# Side-chain changes in a minibinder against a cyanobacterial L,D-transpeptidase

The target is an L,D-transpeptidase from Cyanophyceae, possibly one domain of the full protein.

Target sequence: METIIRSVFLRRSGTFWAGLALVLVTLFSWSMPTEAASRSARQAQLQRNQTTNTVGKSNSKRYKAKRAKRAKVTRARGKGRWIEVNLASQRLTAWENGRAVYSSRISSGKRSTPTRRGTFAVQRKYRAKTMRGPGYVAPNVPYTMFYSGGYAIHGAYWHNRFGTPVSHGCVNLPVGVSRNLYNWASVGTRVVVR

The starting design is a helical minibinder of 79 residues.

Starting sequence: DNEQEAREMAEIMAQGMMQMLRAAGASRRARRRFEREFRRRERRNARDRRRRNTSAAVDEELNGQARWMPRRAQRLLAQ

Predicted complex (target, then binder):
Amino acid sequence: METIIRSVFLRRSGTFWAGLALVLVTLFSWSMPTEAASRSARQAQLQRNQTTNTVGKSNSKRYKAKRAKRAKVTRARGKGRWIEVNLASQRLTAWENGRAVYSSRISSGKRSTPTRRGTFAVQRKYRAKTMRGPGYVAPNVPYTMFYSGGYAIHGAYWHNRFGTPVSHGCVNLPVGVSRNLYNWASVGTRVVVR
Amino acid sequence: DNEQEAREMAEIMAQGMMQMLRAAGASRRARRRFEREFRRRERRNARDRRRRNTSAAVDEELNGQARWMPRRAQRLLAQ
């Protein structure tokens, strides 16, 4: 199972067990991040189609209205590449021409250091960057994309608290998700935090 | 190219994890144990990469390399 974590932290028993739980949650949360995201989108579309076809086939007006609403939502998400961060749901979605290319749980800022809402853009990208702030140092933070001063979207290799706001204001991603987002995004990619 | 990226990022993160372990007061013995287990896992991952060298396999590997740090070290980190 989590062999490396078990070996290193046996002398620190509480830390070892928490590490095992965090790894399992991460794997469960991200079972299909990149190529699987394309397949997951198709399977989700099939499930949506099966659900609507099973329940709503006897009422074509309701089915047509549901299709029209979905198309309107897609158009409203616009064209090009942009990143949506939803603080309430603790999720990030990478949009390309109205389609979700990546989606993941995130960990944004805790209440005392909240993530600011607004419309921003990716300003700088680093494959790895040591981040510092009041009372902390995070060494070699992977796939870091600054979008507002010292605030970034990045991978976090030190916790699996995705879905819970625990950061000092940055947007934490699972590392594999952050790799995909980093390779997909460019300087200038819009970041909307809502 | 996936294999090289996975190897390089694993090394970068391991160096970061070692820095965190030092900052959290981990003993030399605990740090050596972590390094040995990391190398053992990296050898396993290298074999798996040779079988499954896809972008999805790299993502799964990178997500699974997250290391739980002591709670004291975690409280020192911001992100």

The target's site combines loops bearing Arg127, Pro139, Asn140, Tyr143, Tyr157 and Trp158 with a helix bearing Val175, Gly176, Arg179 and Asn180. Binder helices 1 and 3 lie against it. All structures and binding outcomes are computed from modelled interfaces, and none is measured. Each round modifies the incumbent, the best design so far, and changed residues always belong to the binder.

## Round 1

Methionine is placed at position 29 in helix 2, where the original arginine has no stable target contact. The variant shows neither gain nor loss in predicted binding, and the incumbent stays. Methionine also finds no steady partner, which probably explains the indifference.

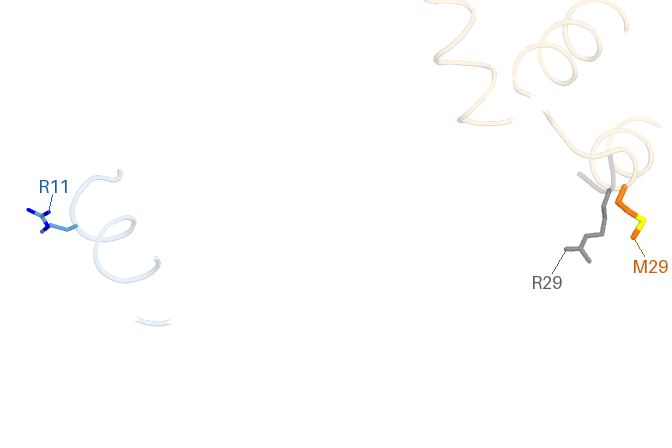
Methionine in place of Arg29 near target Arg11, with the old side chain gray, the new one orange and target residues blue. Throughout, dashed lines are the polar contacts of just the one model drawn; the text follows the consensus of the predictions, so the two can differ.

## Round 2

Proline takes the place of Ser55, which hydrogen-bonds to target Arg179 from the start of helix 3. The change makes a far better predicted binder, which becomes the incumbent.

Pro55 bonds to Arg179 through its backbone, and the pose shifts. Binder Met17 and Pro70 now pack against target Trp158, while binder Leu77 leaves that ring and binder Asn2 loses its bond to Arg179. Proline suits a helix's first turn and may stiffen this one in a favorable orientation.

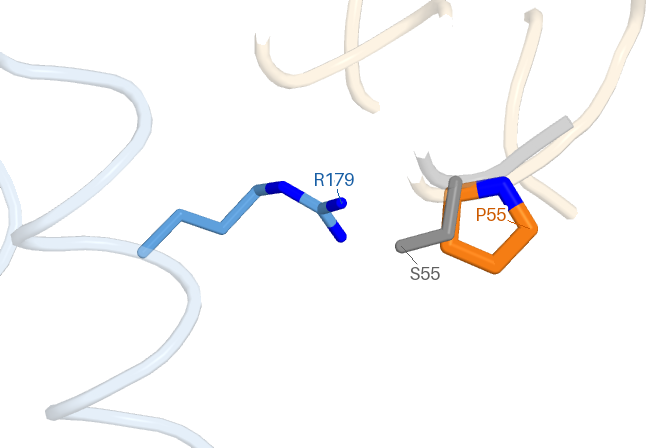
Proline in place of Ser55 beside target Arg179, with the old binder superposed on the new pose.

## Round 3

Glutamine replaces Gly16 in helix 1, which grazes target Pro139, Asn140 and Tyr157. The target is predicted to associate far less readily with this variant. No reliable pose emerges, plausibly because the helix approaches too closely here to accommodate a long side chain.

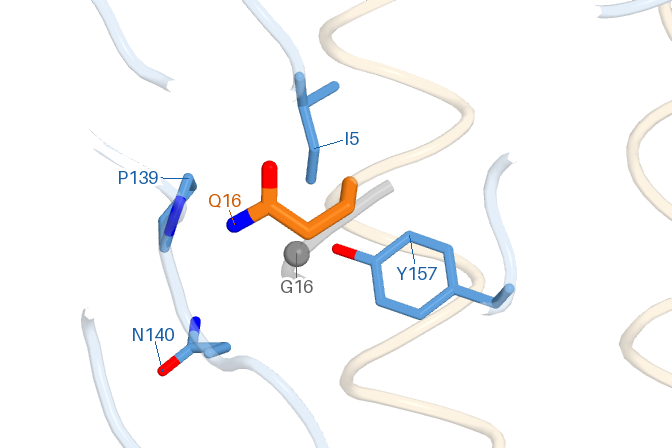
Glutamine in place of Gly16, with target Pro139, Asn140 and Tyr157.

## Round 4

Helix 3 receives leucine in place of Asp59, glutamine in place of Arg71 and tyrosine in place of Leu77. Asp59 rests on target Gly176, forms a salt bridge with Arg179 and hydrogen-bonds to Asn180. Arg71 brushes target Leu27, and Leu77 packs on target Trp17.

The variant is dropped, with far worse predicted binding. In a shifted pose, Leu59 retains only the Gly176 contact, and the other new residues hold no steady contact. Losing the aspartate's polar bonds is a likely cause, although the changes are not separated.

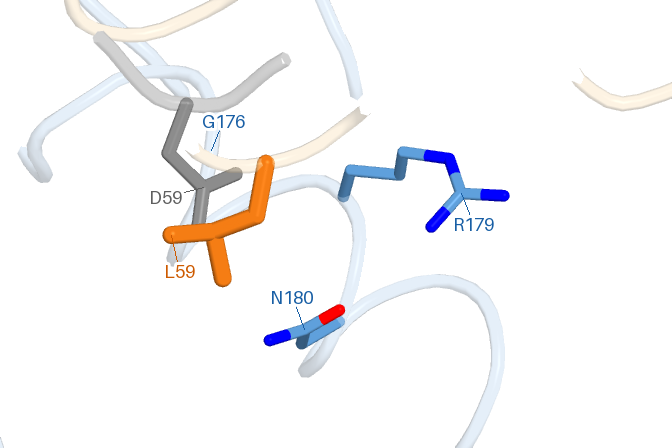
Leucine in place of Asp59, with target Gly176, Arg179 and Asn180.

## Round 5

Aspartate replaces Pro55, whose backbone bonds to target Arg179. Relative to the incumbent, this makes a poorer predicted binder.

Asp55 keeps the backbone bond and adds a salt bridge to Arg179, and binder Asn2 regains its bond to that arginine as the pose shifts. These additions do not explain the decline; proline's rigidity may be worth more here than another charge pair.

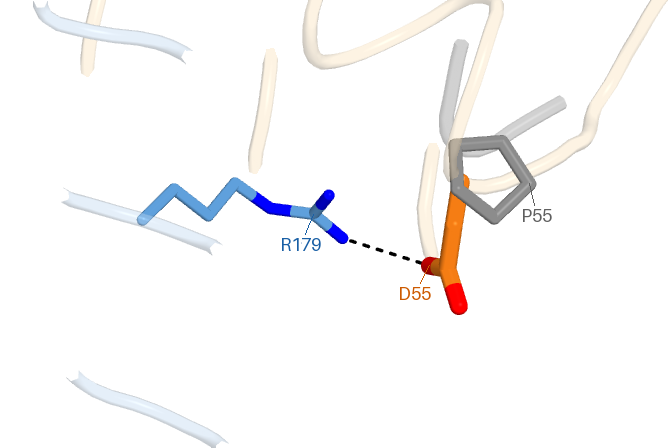
Aspartate in place of Pro55, with target Arg179.

## Round 6

The changes are glutamine in place of Glu8, serine in place of Met13 and isoleucine in place of Arg67. Glu8 forms a salt bridge with target Arg127, Met13 packs on target Pro142, Tyr157 and Val175, and Arg67 skims target Asn160.

The variant is expected to associate far less readily than the incumbent, and it adopts a different pose. Gln8 offers Arg127 only a hydrogen bond, while Ser13 and Ile67 each contact Tyr157. Reduced nonpolar packing at position 13 and the lost charge may both contribute.

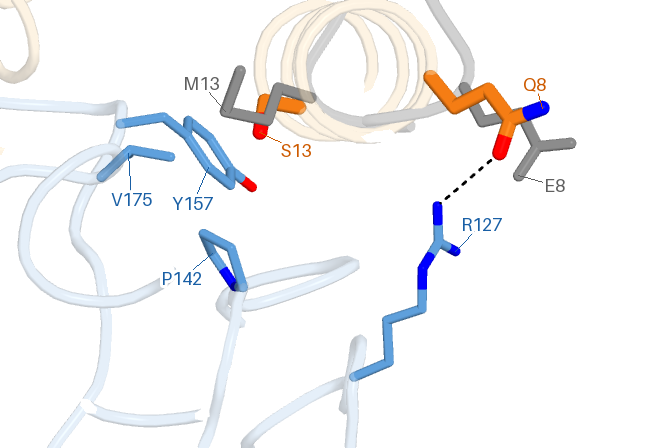
Serine in place of Met13 and glutamine in place of Glu8, with target Arg127, Pro142, Tyr157 and Val175.

## Round 7

Methionine replaces Leu62, which packs from helix 3 onto target Val175. The variant is predicted to bind worse and is set aside. Met62 reaches target Tyr143 and Arg179 as well as Val175, but the pose moves. Compact leucine may seat the helix better than a longer side chain does.

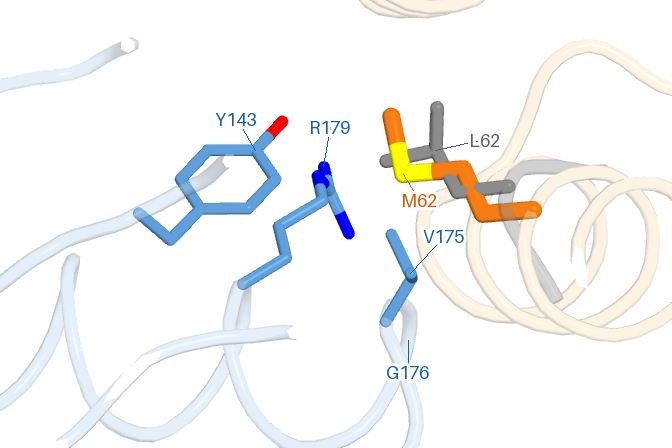
Methionine in place of Leu62, with target Tyr143, Val175, Gly176 and Arg179.

## Round 8

Leucine replaces Met20, phenylalanine replaces Arg71 and valine replaces Gln74. Met20 lies against target Pro139, Tyr157 and Trp158, Arg71 brushes target Leu27, and Gln74 has no steady partner.

Together these make a far poorer predicted binder, with a different pose. Leu20 keeps only Pro139, while Phe71 and Val74 merely graze target Arg161 and Trp158, respectively. Methionine's reach toward the aromatic rings may be what is missing, though that change is not tested alone.

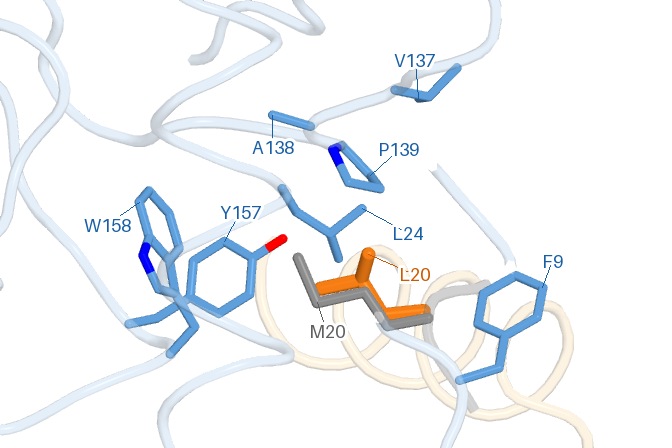
Leucine in place of Met20, with target Ala138, Pro139, Tyr157 and Trp158.

## Round 9

Phenylalanine replaces Met13, which contacts target Pro142, Tyr157 and Val175. The variant is predicted to associate about as readily as the incumbent, which is retained. Phe13 covers the same residues, and a shift in pose lets the backbone of binder Ala66 bond to target Asn160. This patch appears to accept either large hydrophobic side chain.

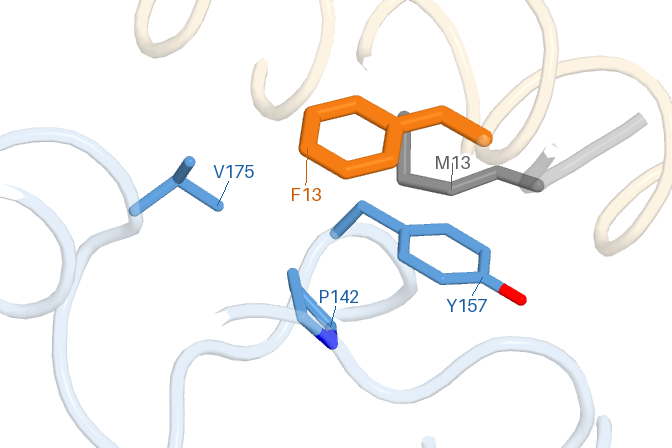
Phenylalanine in place of Met13, with target Pro142, Tyr157 and Val175.

## Round 10

Isoleucine replaces Glu8, and asparagine replaces both Gly16 and Asp59. Glu8 pairs with target Arg127, Gly16 sits close to target Pro139, Asn140 and Tyr157, and Asp59 engages target Gly176, Arg179 and Asn180.

The variant is rejected, with far worse computed binding. Ile8 has no stable contact, and Asn59 reduces the Arg179 salt bridge to a hydrogen bond. Asn16 packs against and bonds to Pro139 and Tyr157, but the pose shifts, and binder Ile12, Gln19 and Met20 lose contacts with target Asn140, Pro139 and Trp158, respectively. Crowding at position 16 and the removed charges are both plausible causes.

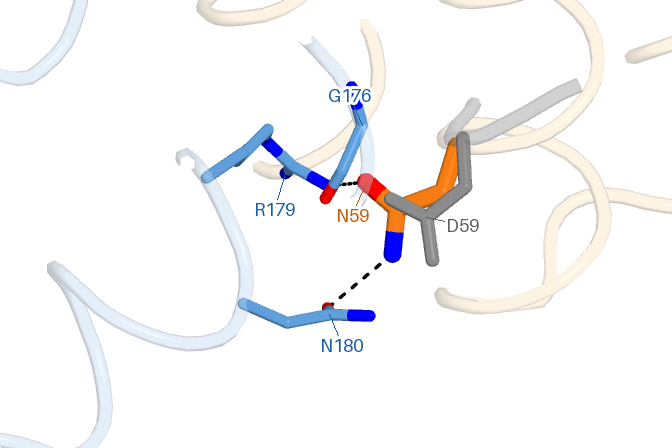
Asparagine in place of Asp59, with target Gly176, Arg179 and Asn180.

## Round 11

Glutamine replaces Met13, aspartate replaces Asn63 and alanine replaces Arg67. Met13 covers target Pro142, Tyr157 and Val175, Asn63 bonds to the backbone of target Val175 and Gly176, and Arg67 skims target Asn160.

The combination makes a far poorer predicted binder, with no dependable pose. Glutamine brings polarity to a hydrophobic patch, and aspartate cannot donate hydrogen bonds as asparagine does, so either could be responsible.

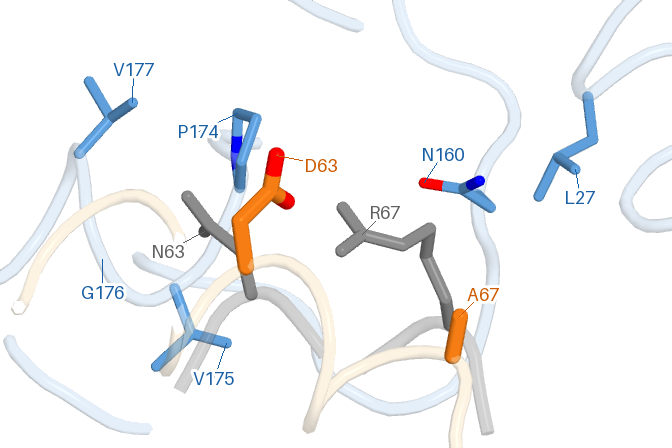
Aspartate in place of Asn63 and alanine in place of Arg67, superposed on the earlier pose, with target Asn160, Val175 and Gly176.

## Round 12

Helix 3 receives alanine in place of Pro70, leucine in place of Arg72 and glutamate in place of Arg75. Pro70 packs on target Trp158 and His159, and neither arginine has a steady contact.

The variant is predicted to associate more readily and becomes the incumbent. Ala70 keeps both contacts, while Leu72 and Glu75 make no lasting ones. As the pose shifts, binder Leu62 gains target Tyr143 and binder Asn63 packs on target Gly176, although binder Asp59 loses its bond to target Asn180. Removing a mid-helix proline or reducing positive charge against this arginine-rich target could account for the gain.

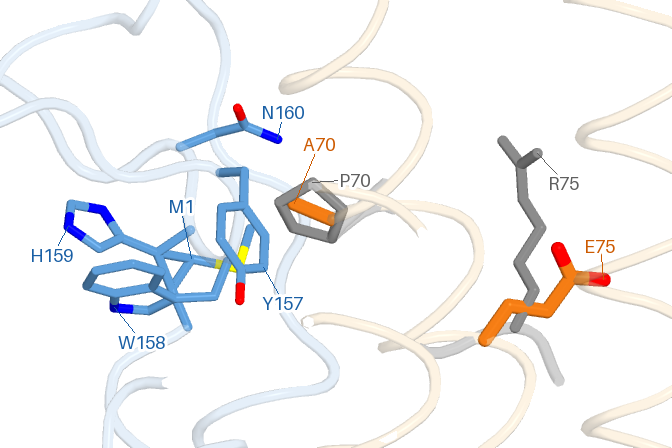
Alanine in place of Pro70 and glutamate in place of Arg75, with target Tyr157, Trp158, His159 and Asn160 and the old binder superposed on the new pose.

## Round 13

Methionine replaces Asn2, valine replaces Ile12 and aspartate replaces Pro55. Asn2 grazes target Arg179, Ile12 packs on target Asn140 and bonds to it through the backbone, and Pro55 makes a backbone bond to Arg179.

Predicted binding is essentially unchanged, and the incumbent stands. The new residues preserve these contacts, with Asp55 adding a salt bridge to Arg179. The contacts do not reveal why aspartate's earlier penalty is absent; the accompanying changes or the newer background may offset it.

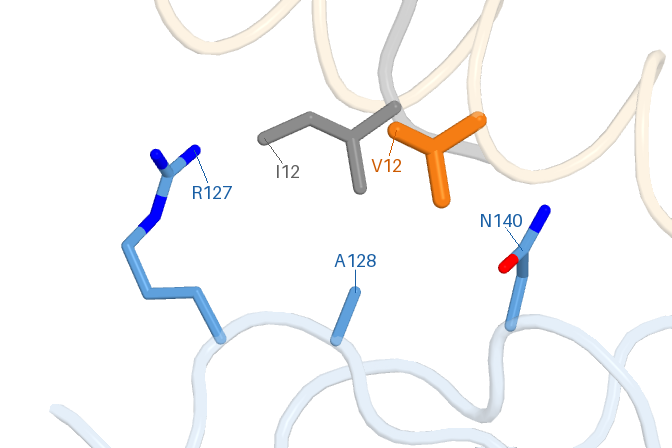
Valine in place of Ile12, with target Arg127, Ala128 and Asn140.

## Round 14

Glutamate replaces Ile12, which rests on target Asn140. This makes an equivalent predicted binder and is not carried forward.

Glu12 keeps the backbone bond and exchanges packing for a side-chain hydrogen bond to Asn140. The pose shifts, binder Met13 picks up target Pro142, and binder Glu8 loses its salt bridge to target Arg127. The gains and losses seem to cancel.

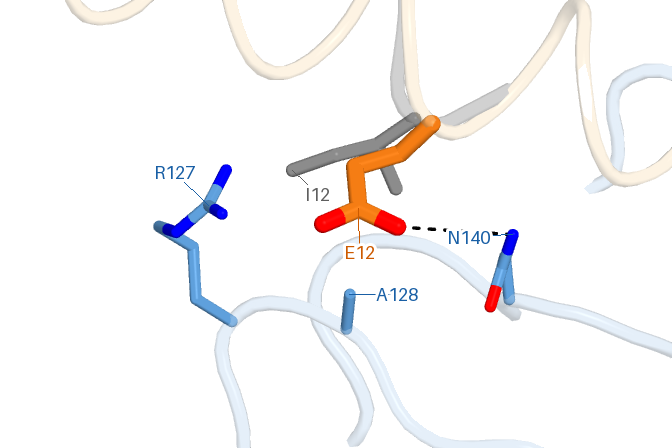
Glutamate in place of Ile12, with target Arg127, Ala128 and Asn140.

## Round 15

Leucine replaces Glu8, tyrosine replaces Leu62 and glutamate replaces Ala70. Glu8 pairs with target Arg127, Leu62 packs on target Tyr143 and Val175, and Ala70 meets target Trp158 and His159.

The variant is expected to associate less readily and is discarded. Leu8 has no steady partner, Glu70 keeps alanine's contacts, and Tyr62 extends to target Gly176 and Arg179. Despite some gains elsewhere, binder Pro55 and Val58 lose Arg179, and binder Met17 loses Trp158. The bulky tyrosine may displace its neighbors, but its effect is not isolated.

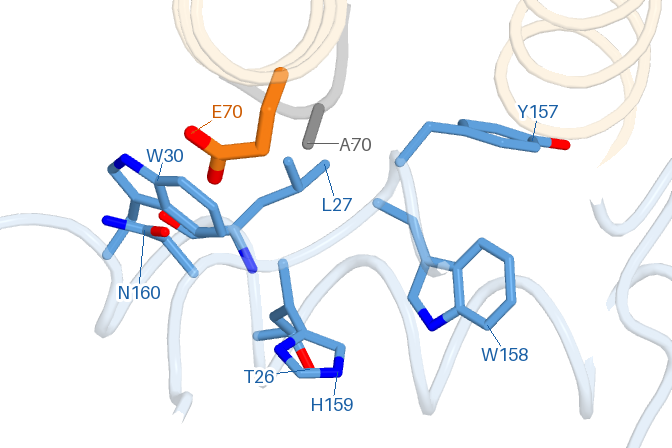
Glutamate in place of Ala70, with target Tyr157, Trp158, His159 and Asn160.

## The final design

The best design comes from round 12 and carries Pro55, Ala70, Leu72 and Glu75. Its interface is modelled with confidence, and its predicted binding is far better than the starting design's.

Final sequence: DNEQEAREMAEIMAQGMMQMLRAAGASRRARRRFEREFRRRERRNARDRRRRNTPAAVDEELNGQARWMARLAQELLAQ

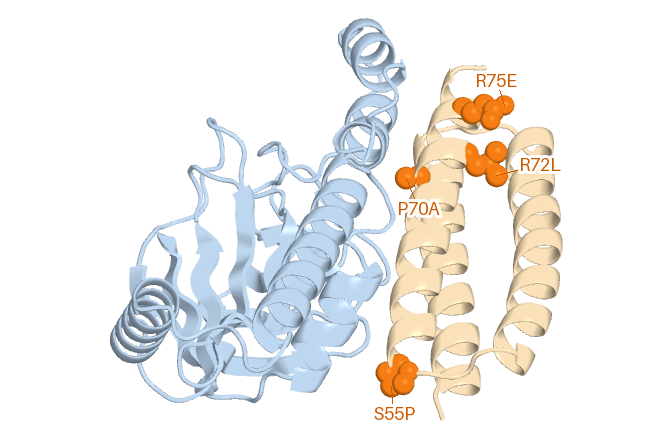
The final complex, with the target pale blue, the binder pale orange and side chains that differ from the start as orange spheres.

## What the predictions favor

The predictions favor hydrophobic cover over target Pro139, Tyr143, Tyr157, Trp158 and Val175. The binder supplies methionines at 9, 17 and 20, methionine or phenylalanine at 13, and leucine at 62. Around the target helix, they favor acidic Glu5 and Asp59 facing Arg179, Asn63 bonding to the backbone, and proline at 55, the clearest single gain. Ala70, Leu72 and Glu75 are supported only as a set.

Binder position 12 tolerates valine or glutamate, and position 29 accepts methionine. Glu8 complements target Arg127, although its salt bridge can be lost without a net predicted cost.

The changes to avoid are enlarging Gly16 and lengthening Leu62. Polar residues at 13 and neutral ones at 8 or 59 are also suspect, though they appear only in combinations. Added contacts alone do not ensure better predicted binding, particularly when neighboring residues lose theirs.